The binder covers a mostly helical surface on a CarD C-terminal domain-containing protein from a Clostridiales bacterium. Leucines and valines lie there among acidic side chains, lysines and a histidine.

Target sequence, possibly one domain of the protein: MPENWTERYNGNKEKLKTGDLHEIAEIYKGLSIRNNKKNLSTTEKKMLTNAKQVLLSELSDVVGESFENLETKLEKHFNEINLEDIE

Starting binder, a nanobody: QVQLQESGGGLVQAGGSLRLSCAASGSISSKGWWGWYRQAPGKEREFVATILGDVGILYADSVKGRFTISRDNAKNTVYLQMNSLKPEDTAVYYCAVSPTGQLIRGREDLYWGQGTQVTVSS

Computed backbone of the complex, before any changes:
Amino acid sequence: MPENWTERYNGNKEKLKTGDLHEIAEIYKGLSIRNNKKNLSTTEKKMLTNAKQVLLSELSDVVGESFENLETKLEKHFNEINLEDIE
Amino acid sequence: QVQLQESGGGLVQAGGSLRLSCAASGSISSKGWWGWYRQAPGKEREFVATILGDVGILYADSVKGRFTISRDNAKNTVYLQMNSLKPEDTAVYYCAVSPTGQLIRGREDLYWGQGTQVTVSS
Repeated sequence: MPENWTERYNGNKEKLKTGDLHEIAEIYKGLSIRNNKKNLSTTEKKMLTNAKQVLLSELSDVVGESFENLETKLEKHFNEINLEDIE
Repeated sequence: QVQLQESGGGLVQAGGSLRLSCAASGSISSKGWWGWYRQAPGKEREFVATILGDVGILYADSVKGRFTISRDNAKNTVYLQMNSLKPEDTAVYYCAVSPTGQLIRGREDLYWGQGTQVTVSS
């Protein structure tokens, strides 16, 4: 088993346990970028979904935008970063 | 405790520009959240723009391309550059901050400023 996958998974799992919104946002961003490159395992896709649900539910209350609008805006932003990074 | 002071509001003709400032007293993490909201007479307060710590920047559709949010961490200040102003932008503009970005499960509430009036005449 690749050590990097295990280290990545365990690190993100611990961040989710803390409930720290900034760490959850980092998980959402990082896994979204990897998913655009088709690099996520099924377990990581489930973790992405969990992090997204937690983060966007809290932001929806704070920002006053629907979950779906926030999802669209943030993922458009992440895709623009990926396009700028493409060799 | 965080106190917020908005400035830069005023009267401007349509097509003009204004820059709002919001200075915070107290410590704001580089991972903190900053936002601008506005409330026109007889309407509910609405989201305008936010910096979400290191995650990204969001704008309401009605201001995208015309308004720019930015921050200066050394001055504990967030700005809203408002260009191509329209009469529909007339409102009281409020600054809000979450100093650490820790809002989940009631860890931290937003702090709000008193507001600054922006009036755009035709």

Every structure and outcome here is computed rather than measured, so treat the effects on binding as informed guesses. Numbering runs sequentially along each chain, without an antibody scheme. Residues are the binder's unless marked as the target's, and CDR1 to CDR3 are its binding loops. Each step is compared with the current lead, initially the starting design.

## Step 1

Problem: Which way does predicted binding move with phenylalanine in place of Tyr59 and threonine in place of Ile104?

Solution: It stays about flat, and the lead is unchanged. Tyr59 in CDR2 hydrogen-bonds to target Lys73 through its backbone, which phenylalanine could also do. Ile104 in CDR3 rests against target Leu21 and Glu58. The variant cannot be placed reliably, so its contacts are unknown.

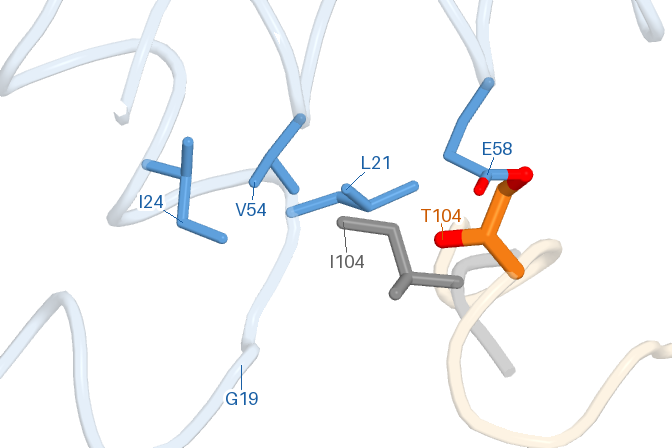
Threonine (orange) in place of Ile104 (gray), with target residues including Leu21, Val54 and Glu58 in blue. Throughout, dashed lines are the polar contacts of just the one model drawn; the discussion ignores those that don't recur across predictions.

## Step 2

Problem: Is histidine in place of Lys31, with valine in place of Leu103, bad news for binding?

Solution: No, good news: predicted binding rises, and this becomes the current lead. His31 in CDR1 keeps lysine's contact with target His22. In CDR3, Val103 holds target Val62 but leaves target Leu21, where Gln102 gains packing and a hydrogen bond to the backbone. The shorter side chain may let the loop settle, though neither mutation is tested alone.

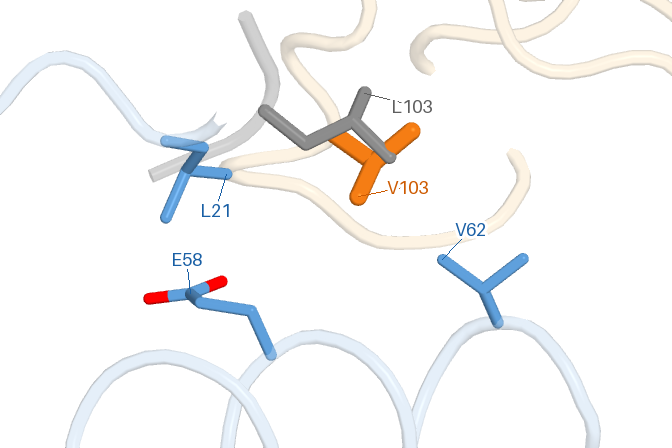
Valine in place of Leu103, with target Leu21, Glu58 and Val62.

## Step 3

Problem: A quick check on aspartate in place of Gly56 and proline in place of Arg107: gain, loss or wash?

Solution: A large predicted loss, so both are dropped. Gly56 in CDR2 grazes target His77, while Arg107 in CDR3 lies against target Val62 and hydrogen-bonds to its backbone. The new pose is uncertain, but proline lacks hydrogen-bond donors and may distort the loop.

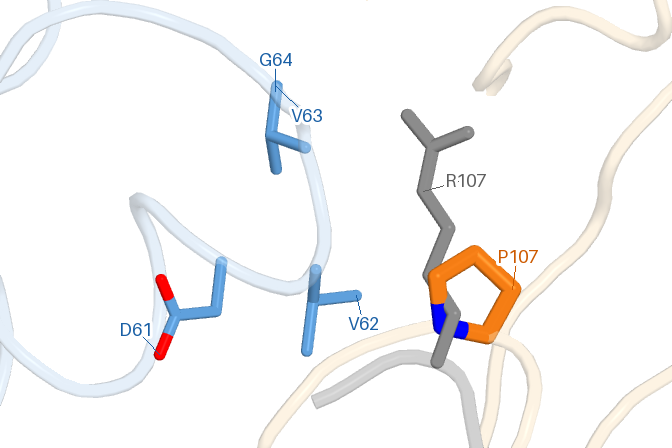
Proline in place of Arg107, with target Asp61, Val62 and Val63.

## Step 4

Problem: Where does predicted binding go with valine in place of Gln102?

Solution: Downward, so Gln102 stays. It touches target Leu21 and hydrogen-bonds to that residue's backbone. Valine yields no dependable pose, and may lack the necessary reach or polarity.

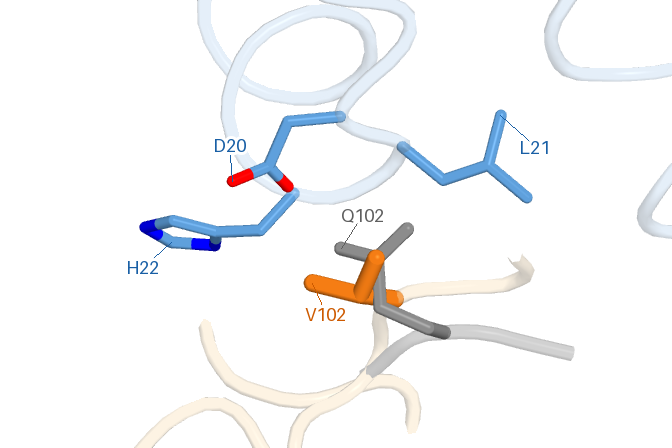
Valine in place of Gln102, with target Asp20, Leu21 and His22.

## Step 5

Problem: Is alanine in place of Gln102 bad news?

Solution: Yes, predicted binding suffers, and the lead stands. Whether the contacts with target Leu21 survive is unclear. Since both alanine and valine fall short, losing glutamine's long polar side chain is a likelier cause than valine's branching.

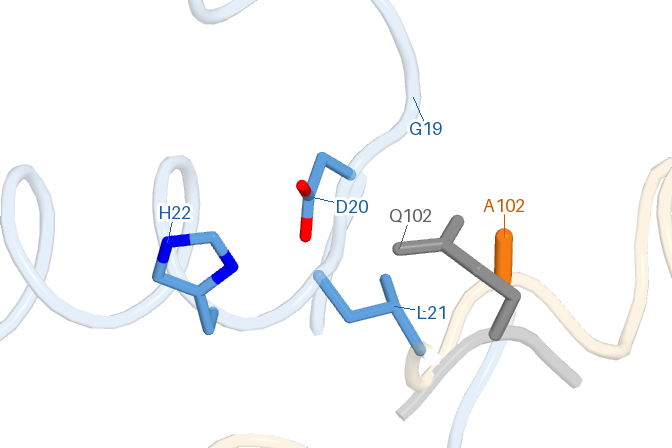
Alanine in place of Gln102, with target Gly19 through His22.

## Step 6

Problem: Serine in place of Gly106 and tyrosine in place of Arg107: gain, loss or wash?

Solution: A predicted loss, and neither is kept. Gly106 skims target Asp61 and Val62, and Arg107 bonds to the latter's backbone. The new contacts are unresolved. Both replacements of Arg107 accompany losses, suggesting that arginine matters, although each comes with another mutation.

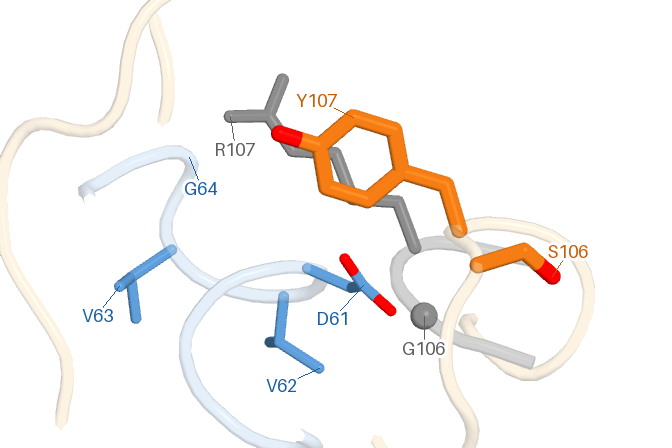
Serine and tyrosine in place of Gly106 and Arg107, with target Asp61 through Gly64.

## Step 7

Problem: Which way does predicted binding move with serine in place of Val55 and tyrosine in place of Leu110?

Solution: Sharply downward, so the lead stays. Val55 in CDR2 nestles against target Ala25 and Phe78, while Leu110 in CDR3 brushes target Val62. Serine may forfeit nonpolar packing, or tyrosine may crowd its neighbours, but no trustworthy pose settles this.

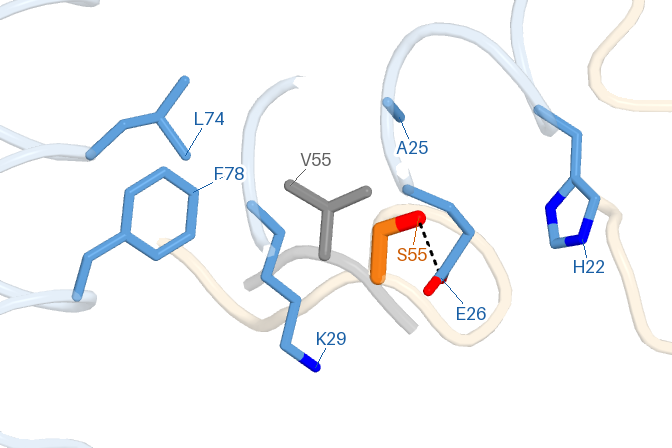
Serine in place of Val55, with target His22, Ala25, Glu26 and Phe78.

## Step 8

Problem: Is glutamine in place of His31, with isoleucine in place of Trp33, bad news?

Solution: Yes, predicted binding falls, and both are discarded. In CDR1, His31 meets target His22, and Trp33 covers target Leu55 and Leu59. Isoleucine branches near the backbone and may fit poorly, or the histidine ring may be missed. The variant's placement is too uncertain to tell.

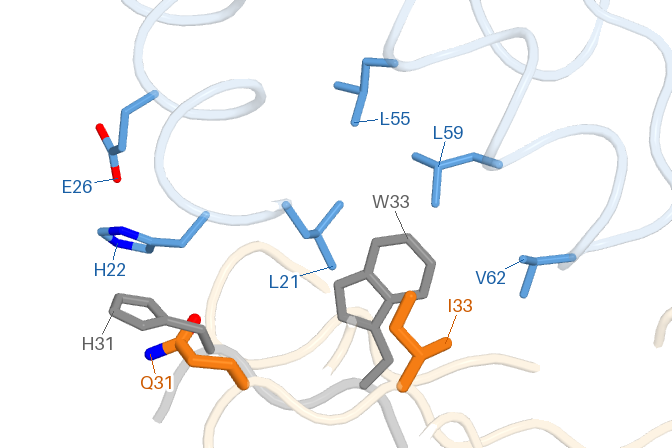
Glutamine and isoleucine in place of His31 and Trp33, with target His22, Leu55 and Leu59.

## Step 9

Problem: Check tyrosine in place of Asp54 and histidine in place of Thr100: gain, loss or wash?

Solution: A predicted loss, leaving the lead unchanged. Asp54 in CDR2 sits near the like-charged target Glu26 and makes a backbone hydrogen bond to target Lys29. Thr100 in CDR3 just reaches target His22. No reliable pose emerges, but the added bulk may outweigh any relief from repulsion.

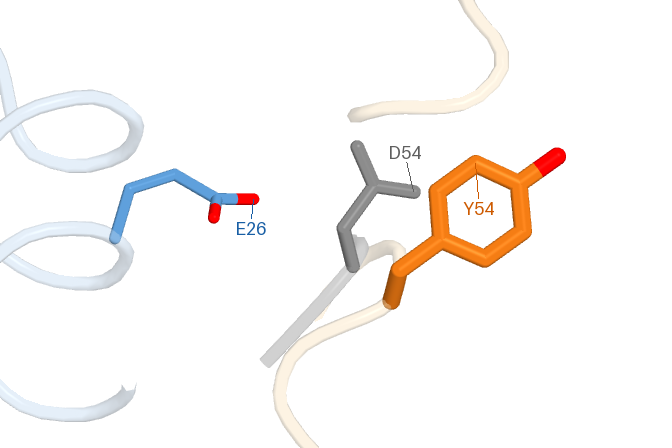
Tyrosine in place of Asp54, with target Glu26.

## Step 10

Problem: Where does predicted binding go with leucine in place of Gly56 and isoleucine in place of Leu58?

Solution: Upward, and this CDR2 pair joins the current lead. Where glycine only grazes target His77, Leu56 reaches target Ala25 and Phe78. Ile58 keeps target Leu74 but releases target Lys73.

The pose also shifts. His31 gains contacts with target Asp20 and Glu23, hydrogen-bonding to the former. Trp33 and Leu52 leave target Leu59, and Asp54 loses its bond to target Lys29. The benefit may come from added nonpolar surface, the new seating, or both.

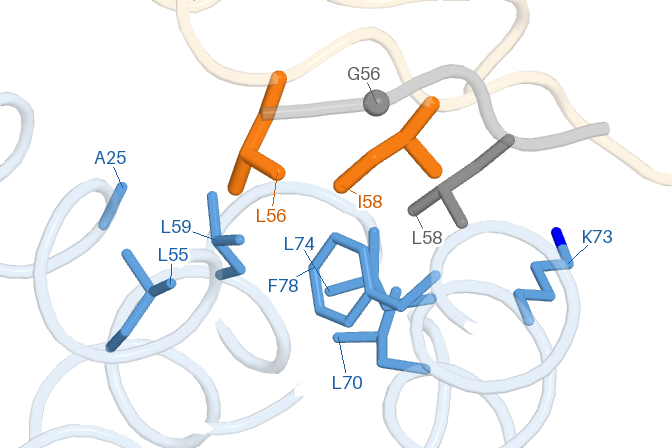
Leucine and isoleucine in place of Gly56 and Leu58, with target Ala25, Lys73, Leu74 and Phe78.

## Step 11

Problem: Is leucine in place of Ser30, with methionine in place of Ile58, bad news?

Solution: Yes, predicted binding weakens, so neither stays. Ser30 in CDR1 brushes target His22, whereas leucine finds no steady partner. Met58 touches target Leu70 as well as Leu74, but Leu56 loses target Ala25 and Phe78, and Tyr59 loses its bond to target Lys73. The longer side chain may displace its neighbours.

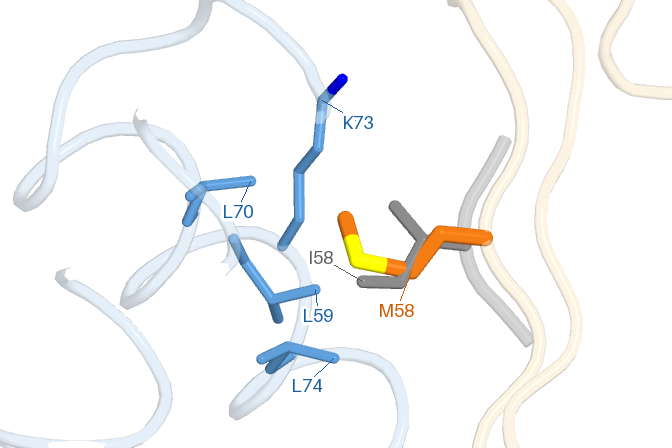
Methionine in place of Ile58, with target Leu70, Lys73 and Leu74.

## Step 12

Problem: Asparagine in place of His31 and tyrosine in place of Ile58: gain, loss or wash?

Solution: A predicted wash, and the lead holds. Tyr58 keeps target Leu74 and adds target Val63, Glu65, Leu70 and Lys73, hydrogen-bonding to the glutamate. Trp33 gains target Glu58 and Leu59. However, Asn31 retains only target His22, and Leu56 and Tyr59 lose the same contacts as in step 11. These changes plausibly cancel.

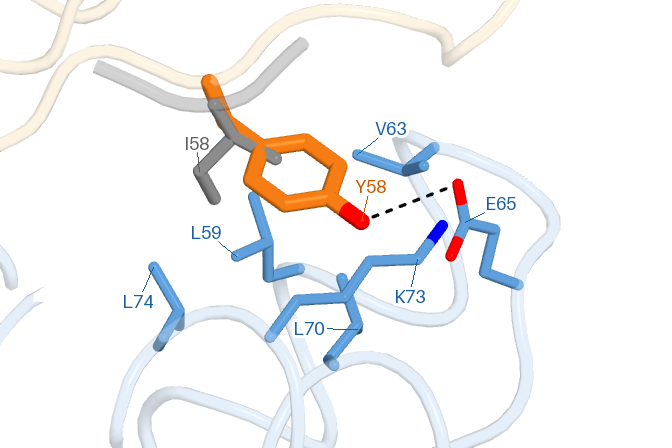
Tyrosine in place of Ile58, with target Val63, Glu65, Leu70, Lys73 and Leu74.

## Step 13

Problem: Which way does predicted binding move with serine in place of Gly53?

Solution: Essentially nowhere, so glycine stays. In CDR2, serine turns a glancing contact with target His22 into packing and a hydrogen bond. Asp54 loses its bond to that histidine, so one partner apparently replaces another.

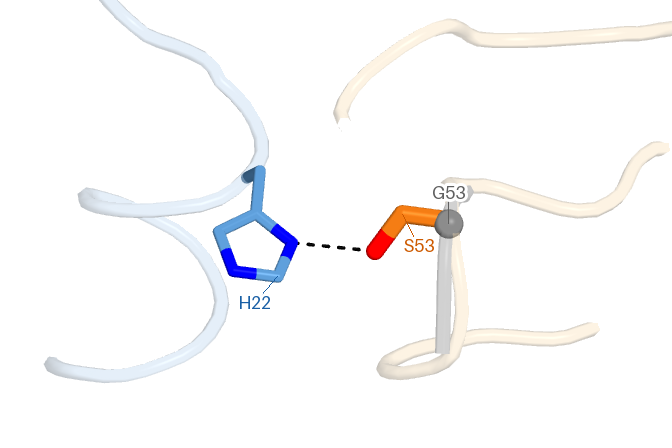
Serine in place of Gly53, with target His22.

## Step 14

Problem: Is asparagine in place of Gly106 bad news?

Solution: No, the prediction is neutral, and the lead remains. Glycine lightly touches target Glu58, Asp61 and Val62. Asparagine makes no lasting contact, so it seems to add little.

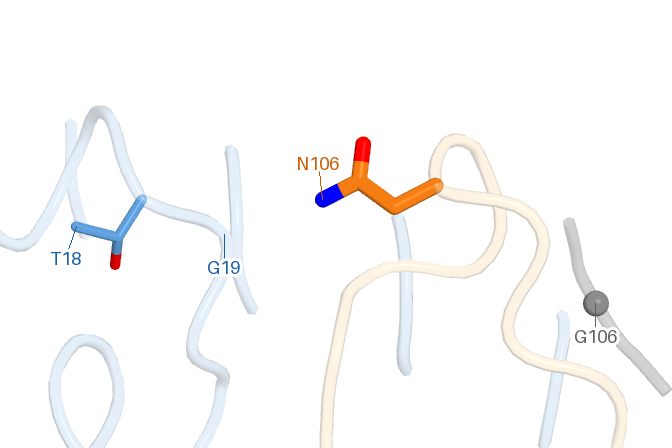
Asparagine in place of Gly106, with the old binder overlaid on the new pose and target Thr18 and Gly19 drawn.

## Step 15

Problem: A quick check on leucine in place of Trp33: gain, loss or wash?

Solution: A predicted gain, making this the current lead. Tryptophan touches target Leu21 and Val62, and leucine keeps only the valine. Leu56 trades target Ala25 and Phe78 for target Leu74, Ile58 gains target Val63, and Arg107 bonds to the backbone of target Asp61. A smaller nonpolar residue may let the surrounding loops seat better.

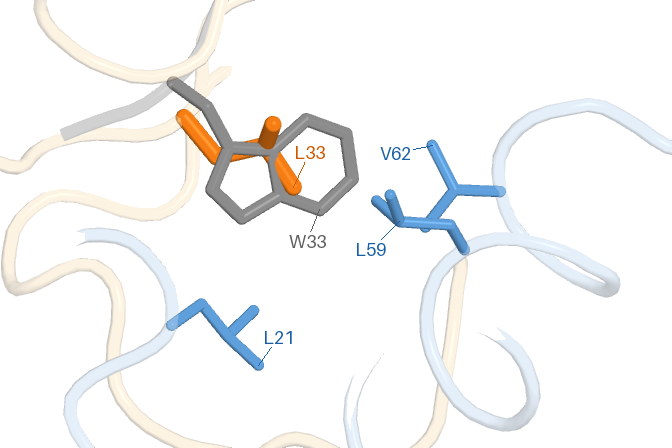
Leucine in place of Trp33, with target Leu21, Leu59 and Val62.

## Step 16

Problem: Where does predicted binding go with leucine in place of Gly53 and tyrosine in place of Ile104?

Solution: Steeply downward, and both are dropped. Two faint contacts become firmer: Leu53 presses on target His22, and the Tyr104 backbone bonds to target Glu58. Val103 also gains target Val54, and Asp61 moves away from the like-charged target Glu65. Yet Asp54 loses its bond to target His22, and Ile58 leaves target Val63. Crowding is possible, but the contacts do not explain so large a fall.

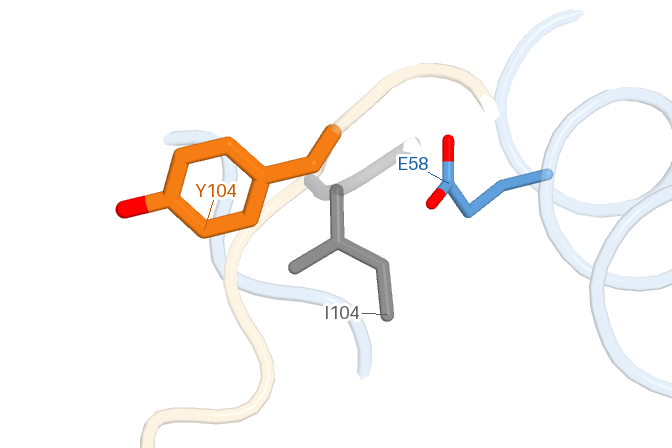
Tyrosine in place of Ile104, with target Glu58.

## What this target wants

The best design comes from step 15 and carries His31, Leu33, Leu56, Ile58 and Val103. It is predicted to bind far better than the start, with moderate confidence in its modelled interface.

Final sequence: QVQLQESGGGLVQAGGSLRLSCAASGSISSHGLWGWYRQAPGKEREFVATILGDVLIIYADSVKGRFTISRDNAKNTVYLQMNSLKPEDTAVYYCAVSPTGQVIRGREDLYWGQGTQVTVSS

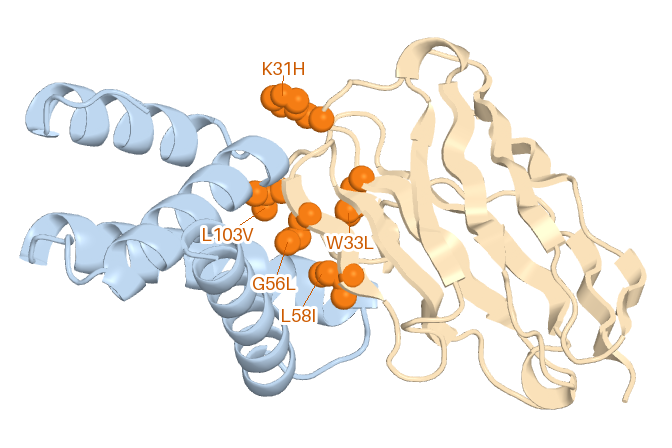
The final complex, with the target pale blue, the binder pale orange and the changed side chains as orange spheres.

The predictions favor medium-sized nonpolar side chains on the target's leucines and valines: Leu33 on target Val62, Leu56 on target Leu74, and Ile58 on target Val63, Leu70 and Leu74. Compact valines suit positions 55 and 103.

Polar contacts complete the modelled interface. His31 bonds to target Asp20, Asp54 to target His22, and Arg107 to the backbone of target Asp61 and Val62. The backbones of Tyr59, Gly101 and Val103 add further bonds. From the untested framework, Tyr37 bonds to target Val62, Phe47 meets target Val63, and Asp61 forms a salt bridge with target Lys73.

The predictions also favor keeping glutamine at 102 over small nonpolar residues. Less certainly, since these mutations come in pairs, they discourage replacing Arg107, making position 55 polar, or adding bulk at 53, 54 and 104. Above all, they favor side chains that fit alongside their neighbours, because a new contact can cost others nearby.